# Design review: a minibinder for a Limnospira tetratricopeptide repeat protein

The target is a tetratricopeptide repeat protein from unclassified Limnospira, possibly a single domain of it.

Target sequence: AERLYQQCLAIETELGDRAGMAAVWGQLGDIQRNRGNWDEAERLYQQSLALRTELGDRAGMASSWGVLGDIQRNRGNWDEA

Starting binder: SDEEAYDNIYAFLYSVYARALASAASDEVKAEYTKLFKPLIKAFDRVVELGDNVTPEALQAFGDAFDVFDKEVHEQRAKQ

Predicted structure:
């Protein structure tokens, strides 16, 4: 139970950090767009999109680990709805 | 503004570092995170310093340094 919860927490933290990095690429893209560097802005936005796509594929795994952790955390106590 | 975006990115990078240090199981792990964070910050400093002259290579070096740091943190947390 503790190991599954720790695995879920680690995955969720990693996903949050990588989601933040996708936002970083978008912000750097915005800077290049404002400078008129359209090709570089596009490359940075594509990098942001690629990372968001990767995160979408991994969200299912984090959800499964979270559900298992919730079950073990609440075992023997079902007053949680 | 560009400055606001850079400040937001620095804030993000230092928040990632602070969370990694808070979760570290030992001083040895903290030292490893610091060892990897230094080149990450230097890579972003270079992106900021280059300004209008930023290159795909500098942006890639920044991204690579983040991936190295992020991978180490993930691997250490998985051991705990």
């Amino acid at each position: 139970a503790e190991r599954l919860y720790q695995q879920c927490l680690a995955i969720e933290t990693e996903l949050g950090d990588r989601a933040g990095m996708a936002a970083v690429w978008g912000q750097l893209g915005d800077i290049q767009r404002n400078r008129g560097n359209w090709d570089e802005a596009e490359r940075l936005y594509q990098q942001s999109l690629a990372l968001r796509t990767e995160l979408g594929d991994r969200a299912g795994m984090a959800s499964s680990w979270g559900v298992l952790g919730d079950i073990q955390r609440n075992r023997g106590n079902w007053d949680e709805a | 503004s560009d400055e606001e975006a850079y400040d937001n990115i620095y804030a993000f990078l230092y928040s990632v570092y602070a969370r990694a240090l808070a979760s570290a199981a030992s001083d040895e792990v903290k030292a490893e995170y610091t060892k990897l964070f230094k080149p990450l910050i230097k890579a972003f400093d270079r992106v900021v310093e280059l300004g209008d002259n930023v290159t795909p290579e500098a942006l890639q070096a920044f991204g690579d340094a983040f991936d190295v740091f992020d991978k180490e943190v993930h691997e250490q947390r998985a051991k705990q």

Every structure and binding outcome here is a prediction from a modeled interface, not a measurement.

## Helix 1, the loop and the end of helix 3

The first candidate is D7K/N53D. Neither the binder's D7, in helix 1, nor its N53, in the loop before helix 3, has a lasting contact with the target. By the model's reckoning, the variant is a stronger binder than the starting design. The new residues also stay clear of the target. Elsewhere, the binder's R77 gains contact with the target's A10, while its D52 stops resting against the target's R35. These shifts do not clearly explain the gain, and both replacements carry forward together.

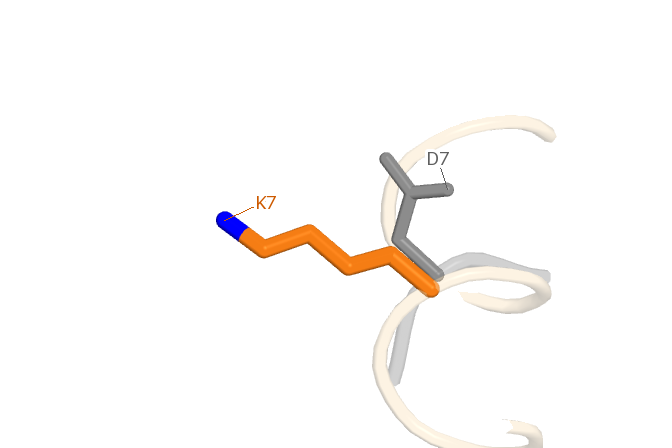
Close-up of D7K, with no target residue near enough to draw; close-ups show the old side chain in gray, the new one in orange and target residues in blue. Throughout, dashed lines are the polar contacts of just the one model drawn; the text counts only contacts that most of the models share.

A5R/Y6N changes neighbors in helix 1. Both original residues lie against the target's I31, and the binder's Y6 also hydrogen-bonds to the target's R35. Against the best design so far, the variant loses heavily on predicted affinity, and the model cannot place it reliably. Asparagine may be too short to do tyrosine's work, or arginine may be unwelcome near a hydrophobic, positively charged patch.

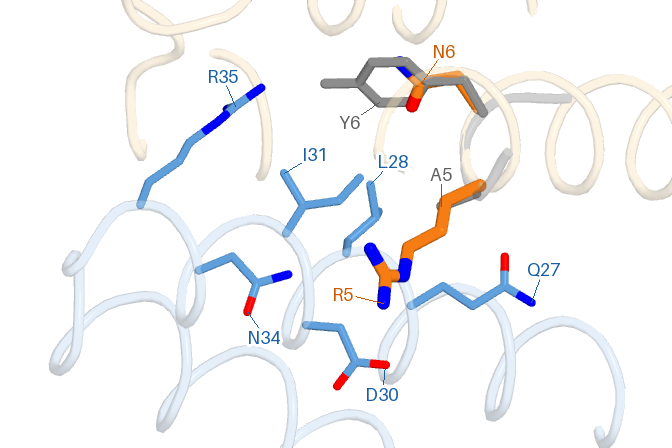
A5R/Y6N with the target's Q27, L28, D30, I31, N34 and R35.

In V16A/R77M, the original helix 1 valine touches the target's D17, and the helix 3 arginine lies along the target's A10 and T13. In the computational screen, the pair is predicted to weaken binding. Methionine keeps the arginine's contacts, but alanine falls short of D17. That gap is a plausible cause, as is removing a positive charge near an acidic surface.

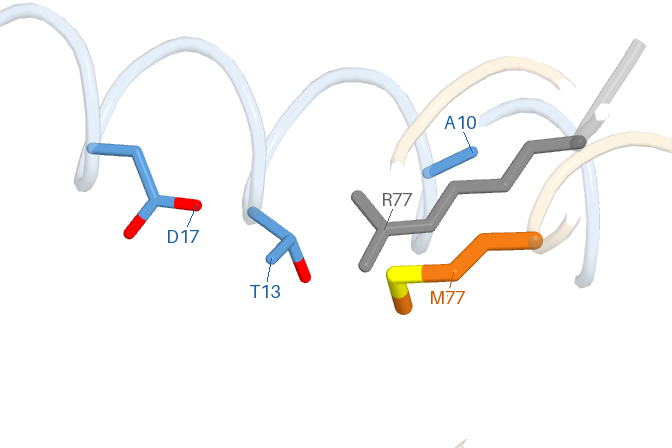
R77M with the target's A10, T13 and D17.

## The hydrophobic center and its polar edges

L59F replaces a helix 3 leucine that rests on the target's L44. This form of the binder is expected to grip the target more tightly. Phenylalanine keeps that contact and extends to the target's W25, L28, Q32 and E40. The binder's F44 also meets the target's L28, although its R77 leaves the target's A10. The broad, flat ring probably fills space that leucine leaves open. L59F joins the best design so far.

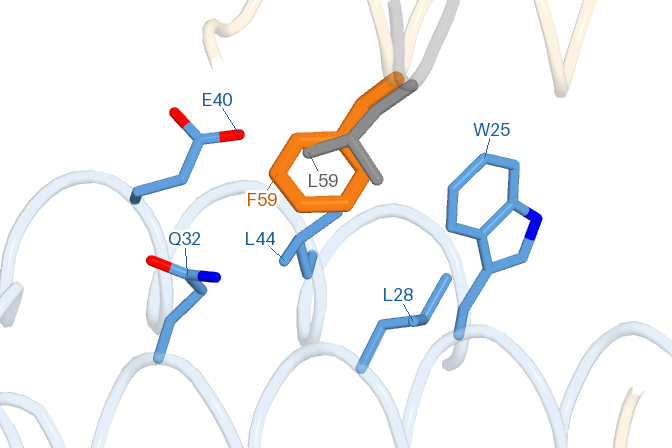
L59F with the target's W25, L28, Q32, E40 and L44.

F12V alters a helix 1 ring that spreads over the target's D17, G20, M21 and V24. The model rates the variant a much weaker binder than the best design so far. Valine retains G20 and V24 but loses D17 and M21, and a new salt bridge from the binder's R77 to the target's D17 does not compensate. Because glycine has no side chain, the target's G20 likely leaves a hollow that takes a large residue to cover.

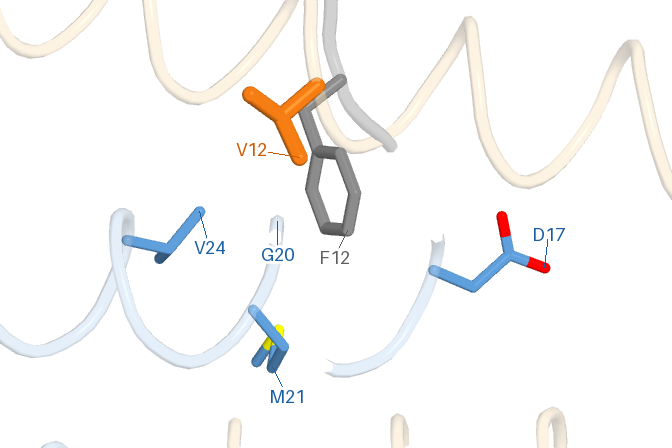
F12V with the target's D17, G20, M21 and V24.

D2E/R19M acts on both ends of helix 1. The binder's D2 touches the target's I31 and forms a salt bridge with its R35, while the binder's R19 pairs with the target's D17. The variant loses on predicted affinity to the best design so far. Glutamate preserves the aspartate's interactions, whereas methionine only brushes D17. The missing salt bridge is the likelier cause, though a cost from the longer acid cannot be excluded.

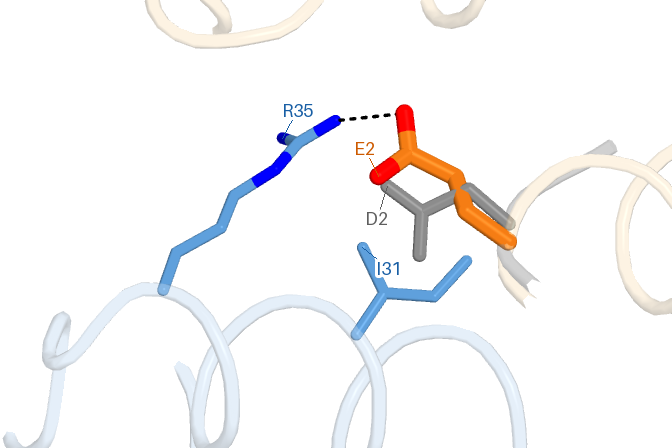
D2E with the target's I31 and R35.

F66H replaces a helix 3 ring that leans on the target's M21. The screen predicts essentially unchanged binding. Histidine still meets M21, and the binder's R77 gains a salt bridge to the target's D17. This site appears to tolerate a smaller, more polar ring, but F66 stays in the design.

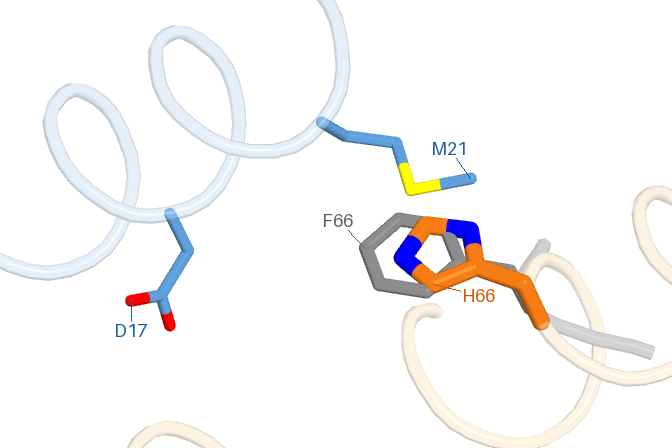
F66H with the target's D17 and M21.

D70R reverses a charge on helix 3, where the aspartate pairs with the target's R18 but sits near its similarly charged D17. This form is expected to grip the target about as tightly as the best design so far. Arginine lies along the target's E14 and R18, forming a salt bridge with the former while facing a like charge in the latter. The binder's F66 also reaches the target's D17. Each charge finds both attraction and repulsion here, which may explain the tie. D70 is retained.

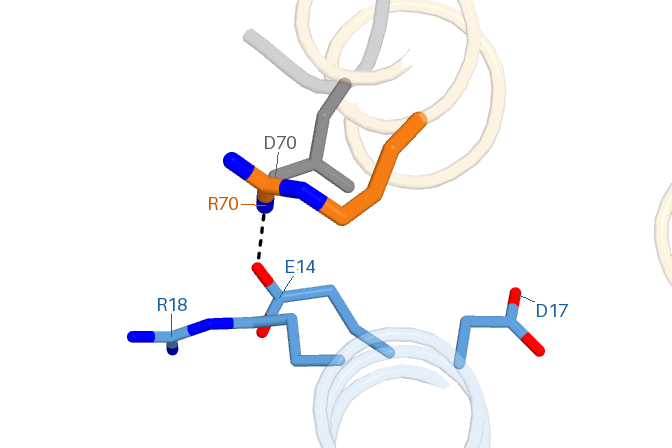
D70R with the target's E14, D17 and R18.

F12P returns to the binder ring covering the target's D17, G20, M21 and V24. By the model's reckoning, it is a far weaker binder than the best design so far, with no dependable bound arrangement. Like valine, proline probably covers too little of this surface. It also lacks the backbone NH needed for helical hydrogen bonding and may distort helix 1.

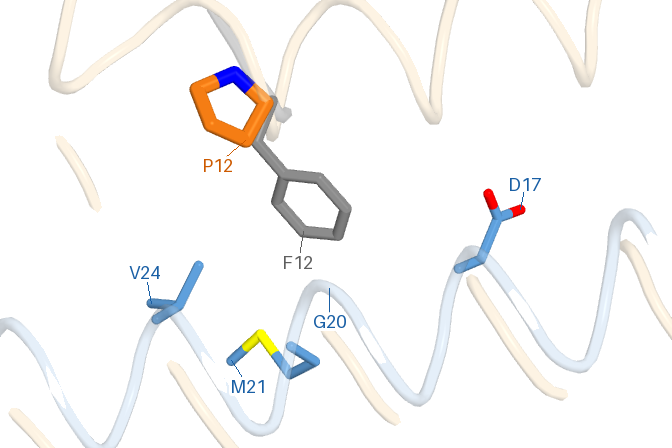
F12P, laid onto the earlier design's pose, with the target's D17, G20, M21 and V24.

F44W/Q80E changes a helix 2 residue that touches the target's L28 and the binder's terminal glutamine, which has no regular partner on the target. Against the best design so far, it loses by a wide margin on predicted affinity. Tryptophan still reaches L28 and glutamate remains unengaged, but the binder's I9 loses the target's Q27. The larger ring may crowd the binder's helices, although the contacts say little about why the drop is so large.

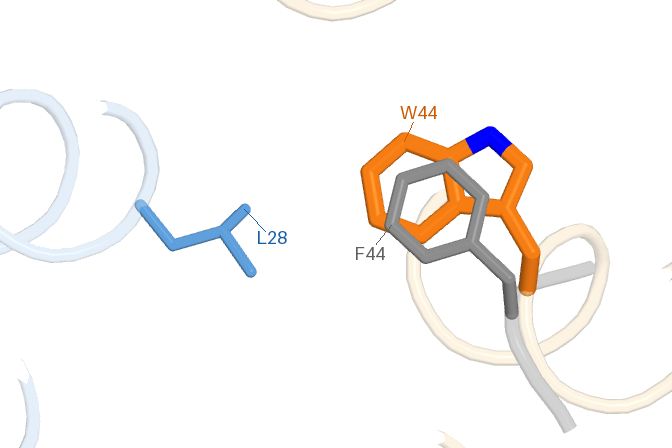
F44W with the target's L28.

F62M/R77A makes two replacements in helix 3. The phenylalanine nestles among the target's M21, V24, W25 and L28, and the arginine touches the target's T13. The screen predicts weaker binding. Methionine holds W25 and L28 but gives up M21 and V24, alanine makes no lasting contact, and the binder's F44 separates from the target's L28. Thinner hydrophobic coverage is a likely cause, though losing the arginine may contribute.

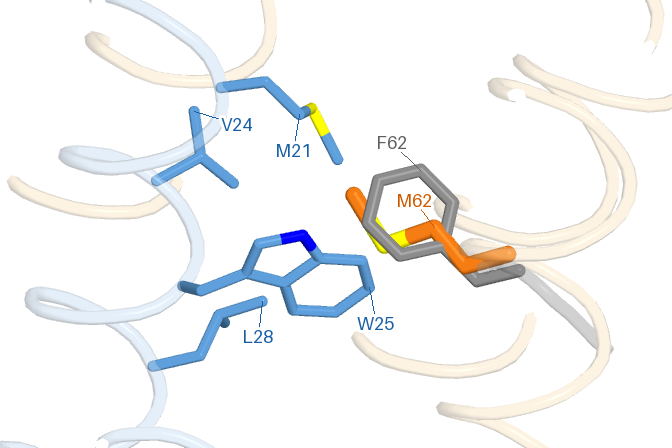
F62M with the target's M21, V24, W25 and L28.

## The ends of the interface and the surface around L28

D2S/I9L changes the binder aspartate that engages the target's I31 and R35, along with a helix 1 isoleucine set against the target's V24, Q27 and L28. This form is expected to grip the target far less tightly. Serine keeps I31 but loses the salt bridge, while leucine has the same partners as isoleucine. The binder's D70 also moves away from the target's D17. The lost charge pair is the visible suspect, but leucine's different branching could also spoil the fit.

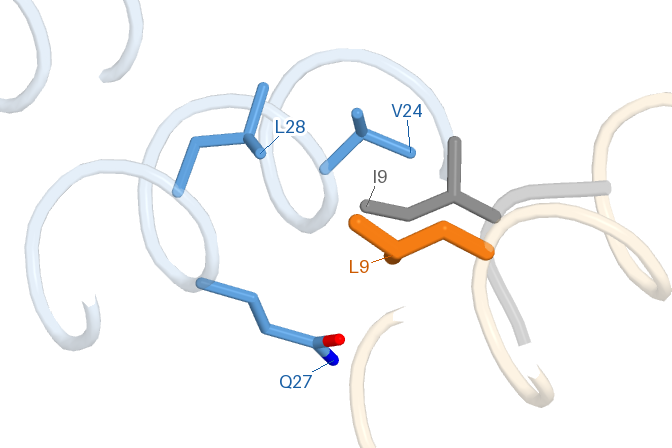
I9L with the target's V24, Q27 and L28.

H74R replaces a helix 3 histidine that rests against the target's E14 and hydrogen-bonds to it. The model finds the variant about as good a binder as the best design so far. Arginine still touches E14, but loses the hydrogen bond and brings its charge near the target's R18. Any attraction to the acid may be offset by that repulsion. H74 remains.

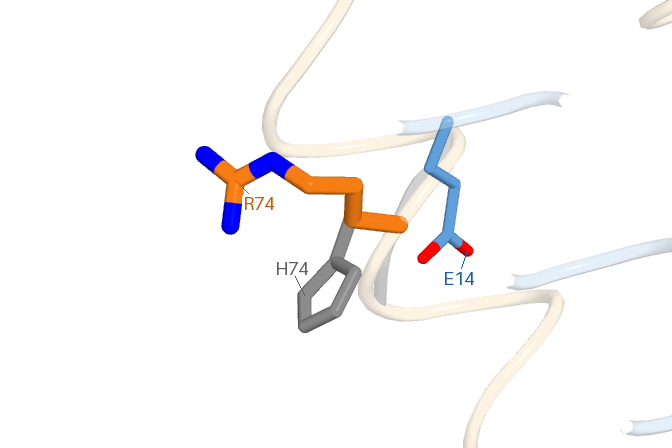
H74R with the target's E14.

V54T/P56L alters the turn into helix 3. The binder's V54 grazes the target's Q32 and R35, and its P56 touches the target's E40. The variant loses heavily on predicted affinity to the best design so far. Threonine only skims R35, and leucine reaches E40 and the target's R43, but the binder's F59 loses the target's W25 and E40. The original residues may shape the turn so that F59 sits properly, and proline is often well suited to the start of a helix.

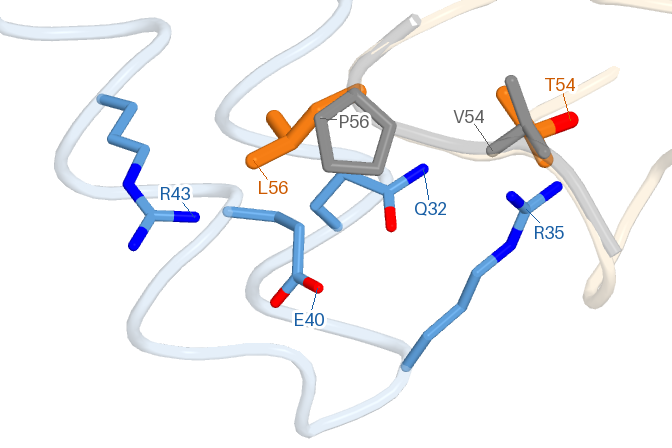
V54T/P56L with the target's Q32, R35, E40 and R43.

D2M/V16K replaces the binder's D2, which meets the target's I31 and R35, and its V16, which touches the target's D17. The screen predicts that binding weakens sharply, and it yields no trustworthy complex. Methionine cannot form the salt bridge to R35. Lysine could in principle pair with D17, but may fit poorly in valine's place. Their separate effects are unknown.

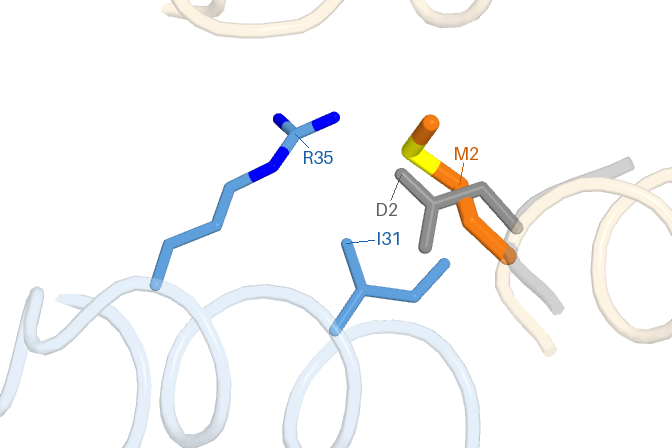
D2M with the target's I31 and R35.

F59W enlarges the binder ring that contacts the target's W25, L28, Q32, E40 and L44. This form is expected to grip the target much less tightly. Tryptophan keeps those partners except E40, and the binder's I9 loses the target's Q27. Taken with the leucine result, this suggests a space of limited size, which leucine underfills and tryptophan overfills.

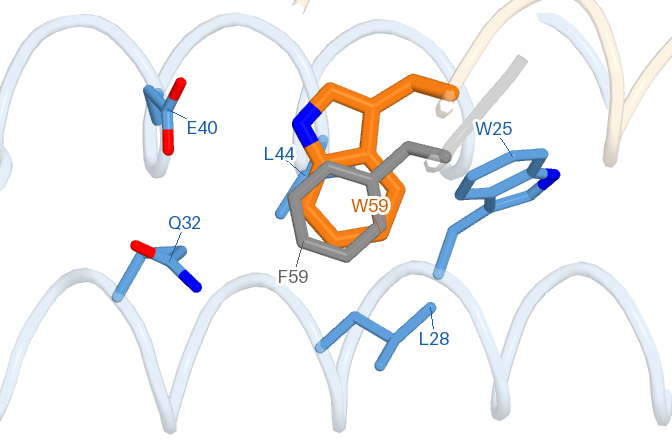
F59W with the target's W25, L28, Q32, E40 and L44.

R19M/F44Y changes the binder arginine paired with the target's D17 and the helix 2 ring touching the target's L28. By the model's reckoning, the variant is a far weaker binder than the best design so far. Methionine loses the salt bridge and only grazes the target's T13, while tyrosine makes marginal contact with L28. Its hydroxyl may be awkward in these hydrophobic surroundings. Both positions also feature in earlier losses, but neither is tested alone.

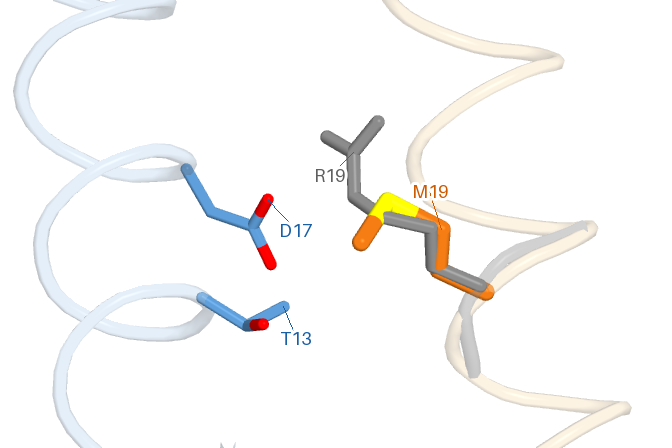
R19M with the target's T13 and D17.

A5V/F66Y replaces the helix 1 alanine against the target's I31 and the helix 3 ring against the target's M21. The variant wins on predicted affinity over the best design so far. Valine keeps I31 and adds the target's Q27, while tyrosine keeps M21. The binder's R19 and R77 gain the target's T13 and A10, respectively. Meanwhile, the binder's I9 leaves Q27, and its D70 moves away from the target's D17. Valine may fill a small gap, and tyrosine may suit the polar edge, but neither can be credited alone. Both carry forward.

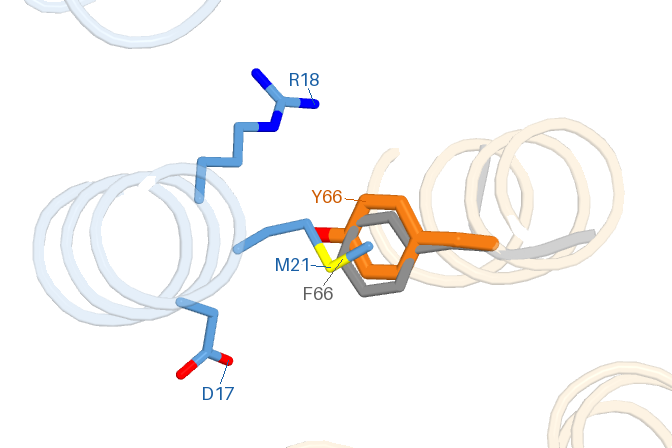
F66Y with the target's D17, R18 and M21.

## The whole interface

The best design overall carries A5V/D7K/N53D/L59F/F66Y. It is predicted to bind far more strongly than the starting design, and its interface is modeled with confidence.

Final binder: SDEEVYKNIYAFLYSVYARALASAASDEVKAEYTKLFKPLIKAFDRVVELGDDVTPEAFQAFGDAYDVFDKEVHEQRAKQ

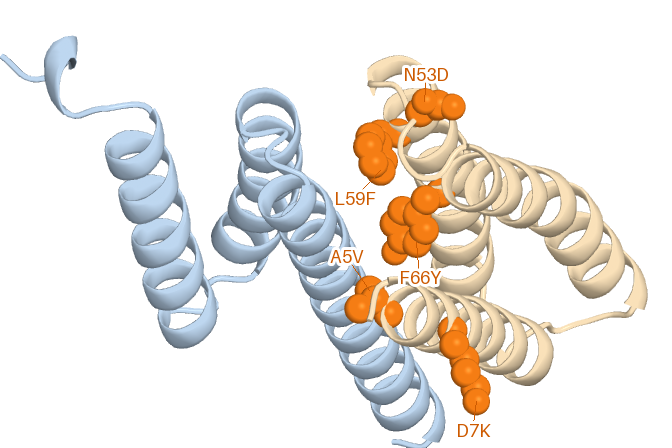
The final complex, with the target in pale blue, the binder in pale orange and side chains that differ from the start as orange spheres.

The predictions favor a closely fitted hydrophobic center. The clearest evidence is for the binder's F12, over the target's G20, M21 and V24, and its F59, against the target's L28 and L44. Avoid valine or proline at 12, and either leucine or tryptophan at 59. Paired replacements give less direct support for the binder's I9, F44 and F62 around the target's L28, and for V54 and P56 at the turn.

Around that center, the predictions favor complementary charges: the binder's D2 facing the target's R35, and its R19 facing the target's D17. Beside the target's I31, they favor a small hydrophobic residue at binder position 5 and tyrosine at 6, which also hydrogen-bonds to R35. The binder's V16 and R77 are worth keeping, since every candidate that changes either fares worse, though always alongside another replacement.

The binder's positions 66, 70 and 74 appear more tolerant. Polar rings are accepted at 66, while arginine at 70 or 74 brings no predicted gain on a target surface that mixes E14 and D17 with R18. Overall, the predictions favor modest added bulk where there is room, and disfavor oversized central rings or neutral residues in place of the helix 1 salt bridges.